# Side-chain swaps in a minibinder for an N-acetyltransferase

A tyrosine stands out on a strand of the target, an N-acetyltransferase from Eubacteriales, where it meets the first helix of an 84-residue minibinder. Every structure and binding effect described here is computed, not measured.

Target sequence: MEWNVEENRLYSQEENGELIAEATFERKENGDININHVYVNPKMRGQSLADKTMKAMVDYLREEGCKATATCTYADSWFDKNKELCKDILSKYKEM

Starting binder: QNEDEEFEDYFLDAGANFSYYEDTEGRRGARAAARAMIEDLADEGDVDEIADTAEEVARESNGSDIFEAIADVVEEVIERRRRQ

This is the structural model for those sequences.
Amino acid sequence: MEWNVEENRLYSQEENGELIAEATFERKENGDININHVYVNPKMRGQSLADKTMKAMVDYLREEGCKATATCTYADSWFDKNKELCKDILSKYKEM
Amino acid sequence: QNEDEEFEDYFLDAGANFSYYEDTEGRRGARAAARAMIEDLADEGDVDEIADTAEEVARESNGSDIFEAIADVVEEVIERRRRQ
């Protein structure tokens, strides 16, 4: 899958422009990135698209040198499940 | 073991959409979308396997409210179908 990045959005589309999956986010004042939504095209569920979206977000965070928080409850749950993999990019704001 | 990964992946992807719909439509709307999805799955799949997978996903998600809510909807659908 190919991922496109905009200022507040990371997403993948089909050739015809139909959205496959996306994560939206905002940059916090301290430089951390807060993930506020993850969405998977309902027609395409069952292909690990949410997991792939989060892995793409992790790659992006590492490229940018940023750490993450999540108000998106799915993303928060995903980080908790994968915290060993993600220790380097999880914001200390959550671990005081 | 790997043969049931499609149900697991389906529920994991549905969890992202549940979270999204809860923010945009509220809990009631998120549950309604989840129910429609689960009814379609139950028409095609083994309801006992579906229930087992939903409970496993909820358990492995460390008590996530999203996946517990999805598992509750699964139980509601299965209970209704078993009464018919």

Each trial alters the incumbent, the best design so far.

## Trial 1: Y20G

Q: Binder Y20, in helix 1, lies against target H37 and Y39. What does glycine do here?

A: Predicted binding is much weaker, and the binder cannot be placed reliably. The ring probably supplies important packing on this strand, and glycine may also loosen the helix.

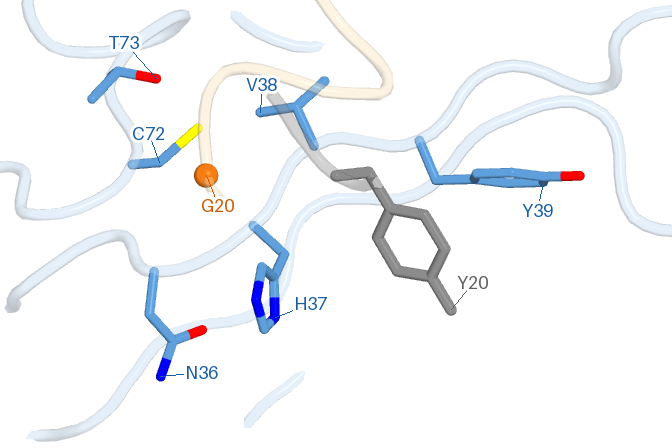
Y20G laid onto the incumbent's pose near target H37 and Y39, with the old side chain gray, the new residue orange and target residues blue. These views use one predicted model apiece and draw its polar contacts as dashes; the text counts only contacts that most of the models share.

## Trial 2: N17H

Q: Binder N17, in helix 1, touches target Y39 and V40 and hydrogen-bonds to the V40 backbone. How does histidine compare?

A: The modelled interaction gets weaker. H17 trades those contacts for target P42, and binder A16 shifts from target V38 to V40. Asparagine's compact amide seems better shaped to reach the strand's backbone.

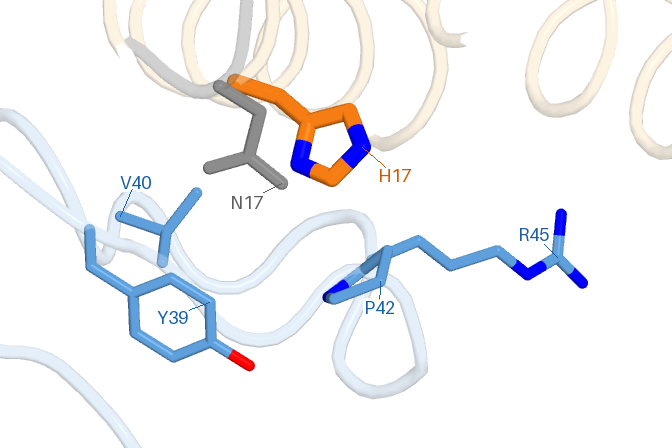
N17H beside target Y39, V40 and P42.

## Trial 3: D13G

Q: Binder D13, in helix 1, rests on target V40 and L49 and hydrogen-bonds to the backbone of L49 and A50. What follows a swap to glycine?

A: The variant is predicted to bind more weakly. G13 only grazes target V40 and A50, though binder L12 gains target Y74. The carboxylate probably caps exposed backbone amides at the start of a target helix, which glycine cannot do.

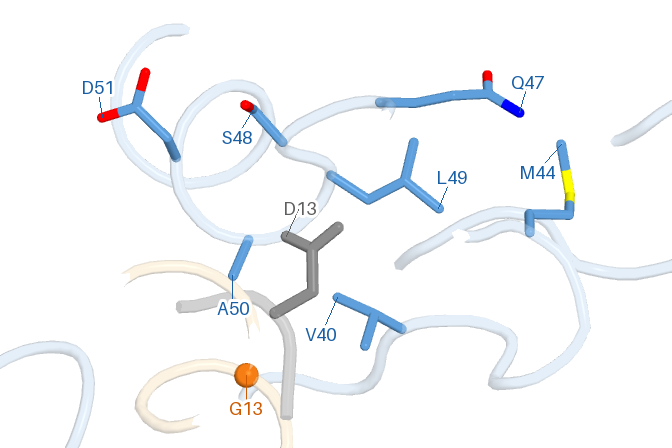
D13G beside target V40, L49 and A50.

## Trial 4: A14D, N17G and S19N

Q: In binder helix 1, A14 has no lasting target contact, N17 meets target Y39 and V40, and S19 hydrogen-bonds to target T73. What if they become aspartate, glycine and asparagine?

A: By the model, binding is far less likely, and no dependable pose emerges. Losing N17's backbone bond is a plausible cause, but the swaps cannot be judged separately.

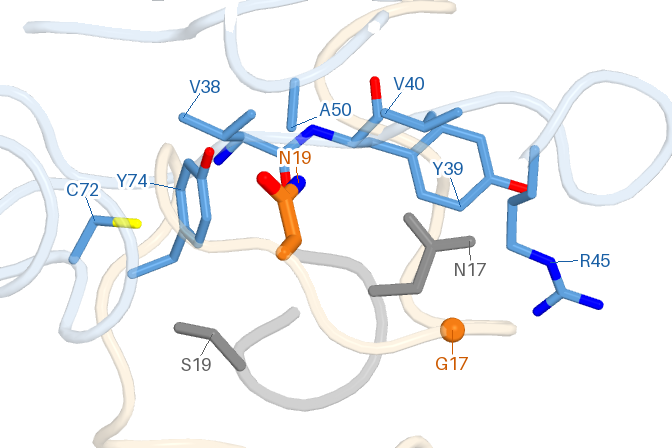
N17G and S19N laid onto the incumbent's pose near target Y39, V40 and Y74.

## Trial 5: I78A

Q: Binder I78, in helix 4, makes no regular contact with the target. Does alanine change anything?

A: Predicted binding is stronger, and I78A is carried forward. A78 also stays off the target, while binder Y10 gains a hydrogen bond to the backbone of target P42. The effect is presumably indirect, perhaps through helix packing.

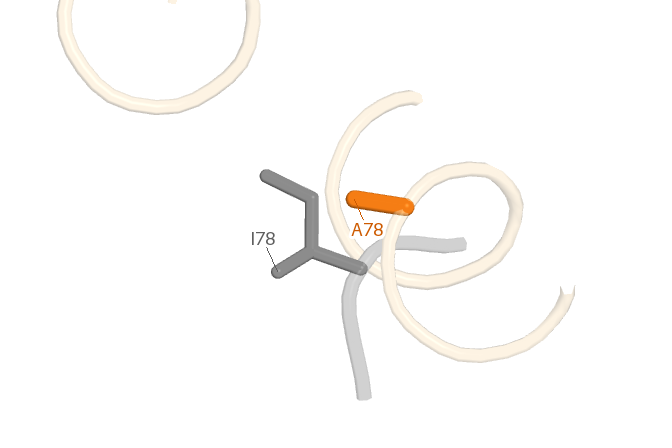
I78A, with no target residue close enough to draw.

## Trial 6: L12D, S19A and A71L

Q: In binder helix 1, L12 skims target A50 and Y74, and S19 hydrogen-bonds to target T73 and Y74. Binder A71, in helix 4, has no steady target partner. How do aspartate, alanine and leucine, respectively, fare?

A: The modelled interaction gets stronger, and all three join the incumbent. D12 packs against and hydrogen-bonds to target Y74, A19 touches Y74 without serine's bonds, and L71 stays off the target. Some contacts with target P42 and R45 lapse. Aspartate suits a tyrosine hydroxyl, but no single swap can take the credit.

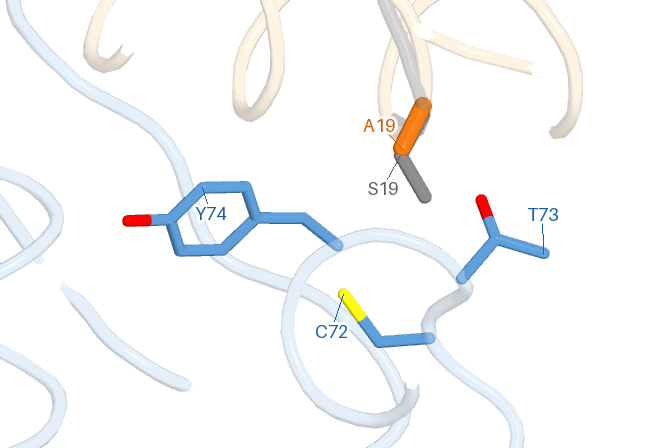
S19A beside target C72, T73 and Y74.

## Trial 7: G63M

Q: Binder G63 sits in a loop, without lasting target contact. What does methionine bring?

A: Predicted binding is weaker. M63 covers target T73, Y74 and S77, and binder N62 hydrogen-bonds to target S77 and D80. However, binder A16 leaves target V38, and binder A19 and I66 leave Y74. The new contacts may cost some of the existing fit.

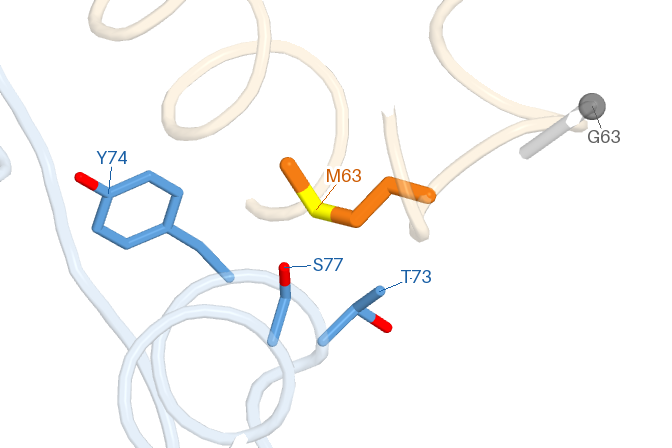
G63M near target T73, Y74 and S77, with the old binder laid onto the new pose.

## Trial 8: D9N

Q: Binder D9, in helix 1, touches target G46 and S48 and hydrogen-bonds to S48. What happens with neutral asparagine?

A: Predicted binding is about the same, so D9 stays. N9 keeps the S48 bond and G46 contact, suggesting that neither needs a charge.

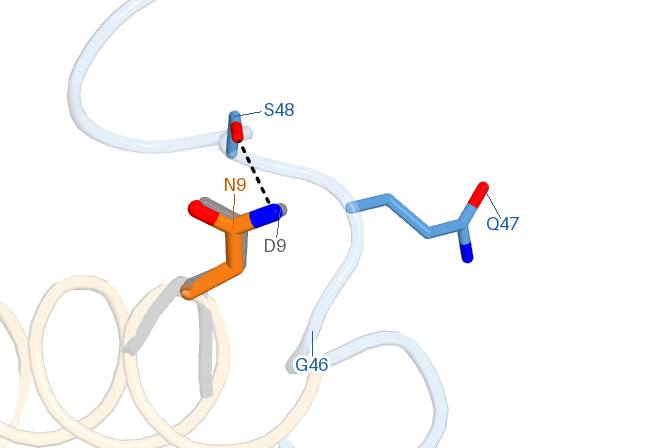
D9N beside target G46, Q47 and S48.

## Trial 9: A16F

Q: Binder A16, in helix 1, sits against target V38 and Y74. How does phenylalanine do there?

A: The modelled interaction gets much weaker, leaving no trustworthy pose. A space that suits a methyl group probably cannot hold a ring without pushing the helix away.

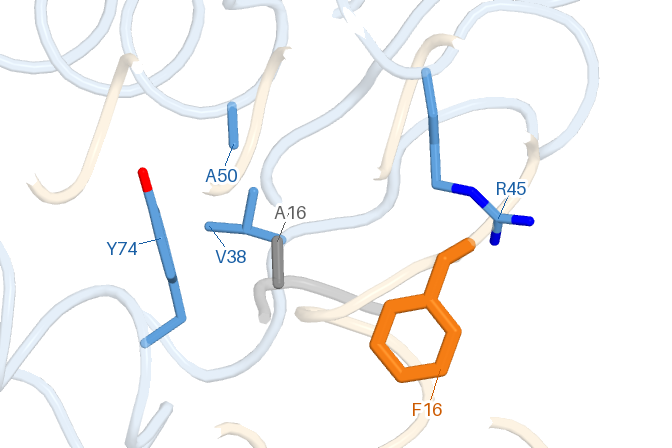
A16F laid onto the incumbent's pose near target V38, A50 and Y74.

## Trial 10: M37D

Q: Binder M37, in helix 2, leans on target R45. What comes of putting aspartate here?

A: The variant is predicted to bind far more weakly. D37 forms a salt bridge with R45, while binder Y10 loses target G46. The bridge may not repay the cost of replacing hydrophobic packing with a charge.

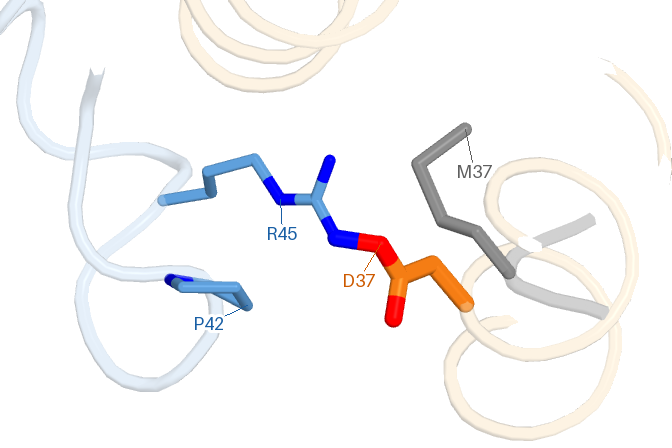
M37D beside target P42 and R45.

## Trial 11: Y10F

Q: Binder Y10, in helix 1, contacts target R45 and G46 and hydrogen-bonds to R45. What does removing its hydroxyl do?

A: The design is predicted to bind more tightly and becomes the incumbent. F10 still lies on R45, binder E44 regains a salt bridge to it, and binder Y21 hydrogen-bonds to target Y39. Binder D13 loses contacts with target R45, G46 and Q47. Dropping the hydroxyl may free the arginine to pair with E44.

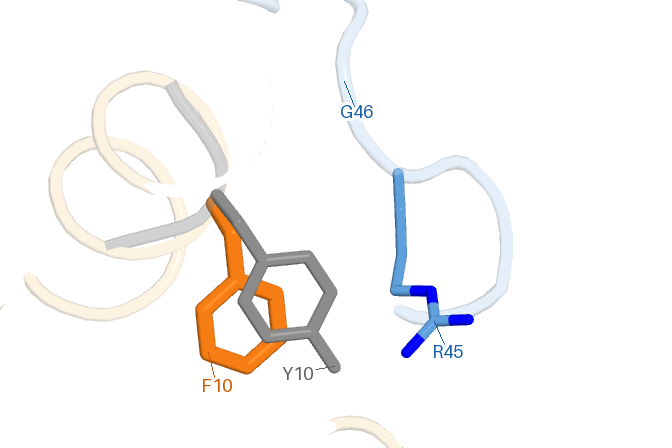
Y10F beside target R45 and G46.

## Trial 12: L41A

Q: Binder L41, in helix 2, just brushes target R45. What if it shrinks to alanine?

A: The model finds binding less likely. A41 still brushes R45, and binder D40 gains a salt bridge to it, but binder Y21 loses its bond to target Y39 and binder I66 leaves target T73 and Y74. Leucine may brace the helices that present those residues.

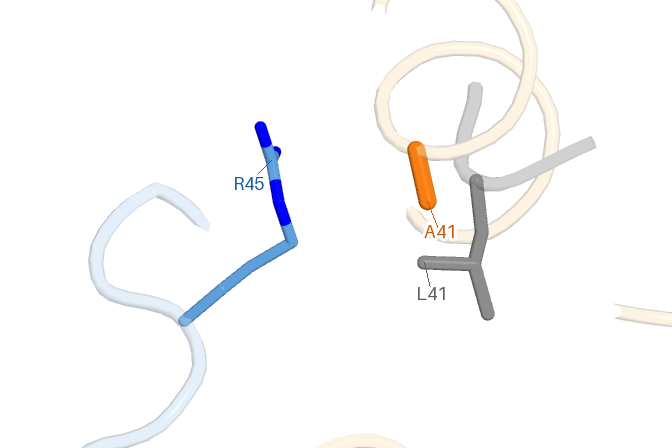
L41A beside target R45.

## Trial 13: E56R

Q: Binder E56, in helix 3, has no persistent target contact. Does reversing its charge matter?

A: The modelled interaction is essentially unchanged, and the incumbent stands. R56 also finds no target partner, which probably explains the indifference.

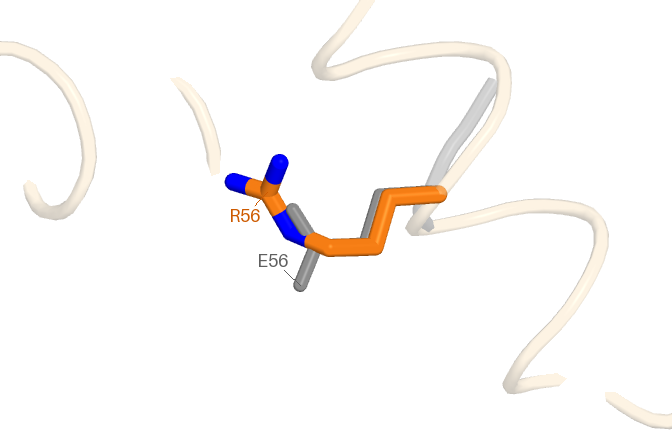
E56R, with no target residue close enough to draw.

## Trial 14: D9N

Q: Binder D9 still touches target G46 and hydrogen-bonds to S48. How does asparagine fare with F10 as its neighbor?

A: Predicted binding stays about level, and the swap is not kept. N9 retains those contacts and adds a hydrogen bond to the G46 backbone, which may merely replace one with water.

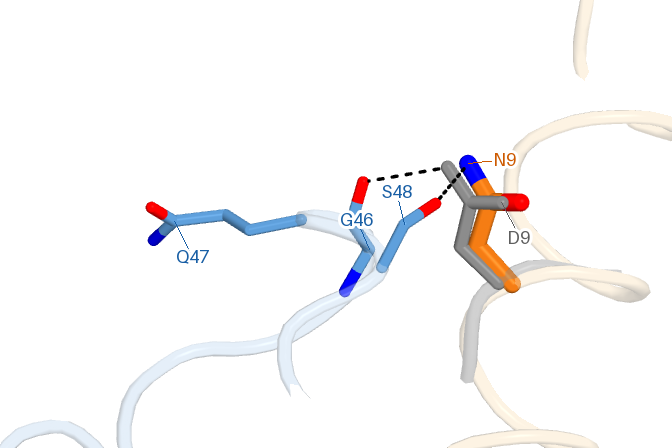
D9N near target G46, Q47 and S48.

## Trial 15: G63M

Q: Binder loop residue G63 still lacks steady target contact. What does methionine do now that the incumbent carries F10?

A: The modelled interaction gets stronger, and G63M is kept. M63 again covers target T73, Y74 and S77, and binder N62 hydrogen-bonds to S77. Binder D9 loses packing on target G46 and S48, as does binder A16 on target V38. The loop's added grip plausibly helps, but the contacts do not explain why Y10F reverses the result of trial 7.

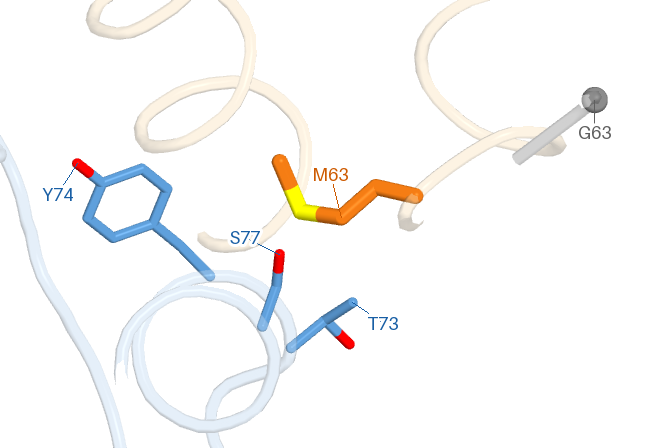
G63M near target T73, Y74 and S77, with the old binder laid onto the new pose.

## Trial 16: D9N, G15M and S61T

Q: Binder D9 hydrogen-bonds to target S48, while binder G15 (helix 1) and S61 (loop) have no regular target partners. What do asparagine, methionine and threonine do together?

A: Predicted binding hardly moves, so none is kept. N9 packs against and bonds to target G46 and S48, M15 grazes target Y74, and T61 stays clear. Binder N62 gains target K81 but loses its bond to D80. Gains and losses may cancel.

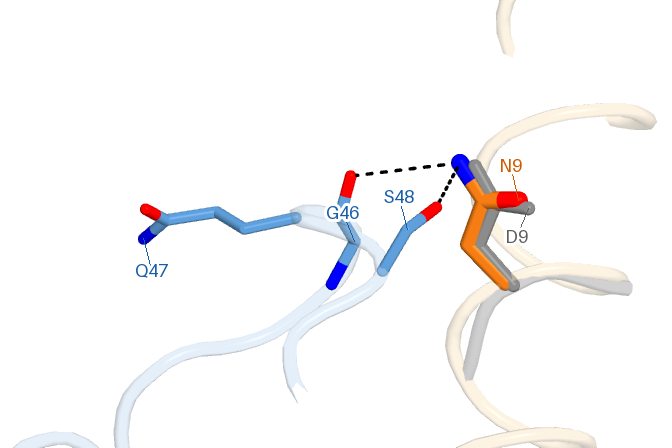
D9N next to target G46, Q47 and S48.

## Trial 17: D9N

Q: Binder D9 meets the target through its S48 hydrogen bond. What does asparagine alone do in this incumbent?

A: The variant is about as likely to bind, by the model, and D9 remains. N9 keeps the bond and adds packing on target G46 and S48. Acid and amide appear interchangeable here.

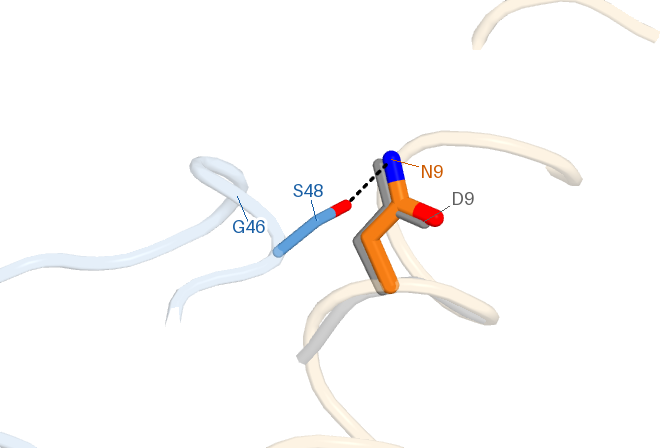
D9N beside target G46 and S48.

## The resulting design

The best design comes from trial 15 and carries Y10F, L12D, S19A, G63M, A71L and I78A. Its predicted binding is much stronger than the starting binder's, and its interface is modelled with confidence.

Final binder: QNEDEEFEDFFDDAGANFAYYEDTEGRRGARAAARAMIEDLADEGDVDEIADTAEEVARESNMSDIFEAILDVVEEVAERRRRQ

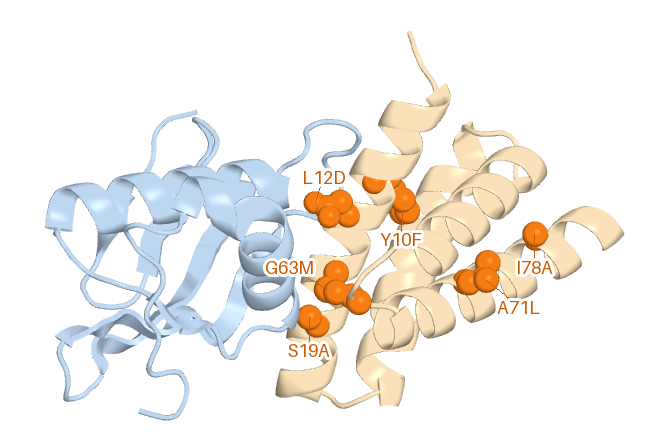
The final complex, with the target pale blue, the binder pale orange and side chains that differ from the start as orange spheres.

## What this target wants

The predictions favor an interface carried by binder helix 1: aspartate at 13 for the backbone of target L49 and A50, a small residue at 16 against target Y74, asparagine at 17 for the backbone of target V40, and an aromatic ring at 20 on target H37 and Y39.

Around target R45, they favor binder phenylalanine at 10 and sizeable hydrophobic residues at 37 and 41, with E44 supplying the salt bridge. Near target Y74, binder D12 and A19 are favored only as part of a combined swap, and M63 only alongside F10. Binder position 9 accepts aspartate or asparagine.

In the binder, the predictions argue against glycine at 13 or 20, bulk at 16, histidine at 17, an acid at 37 and trimming 41 to alanine.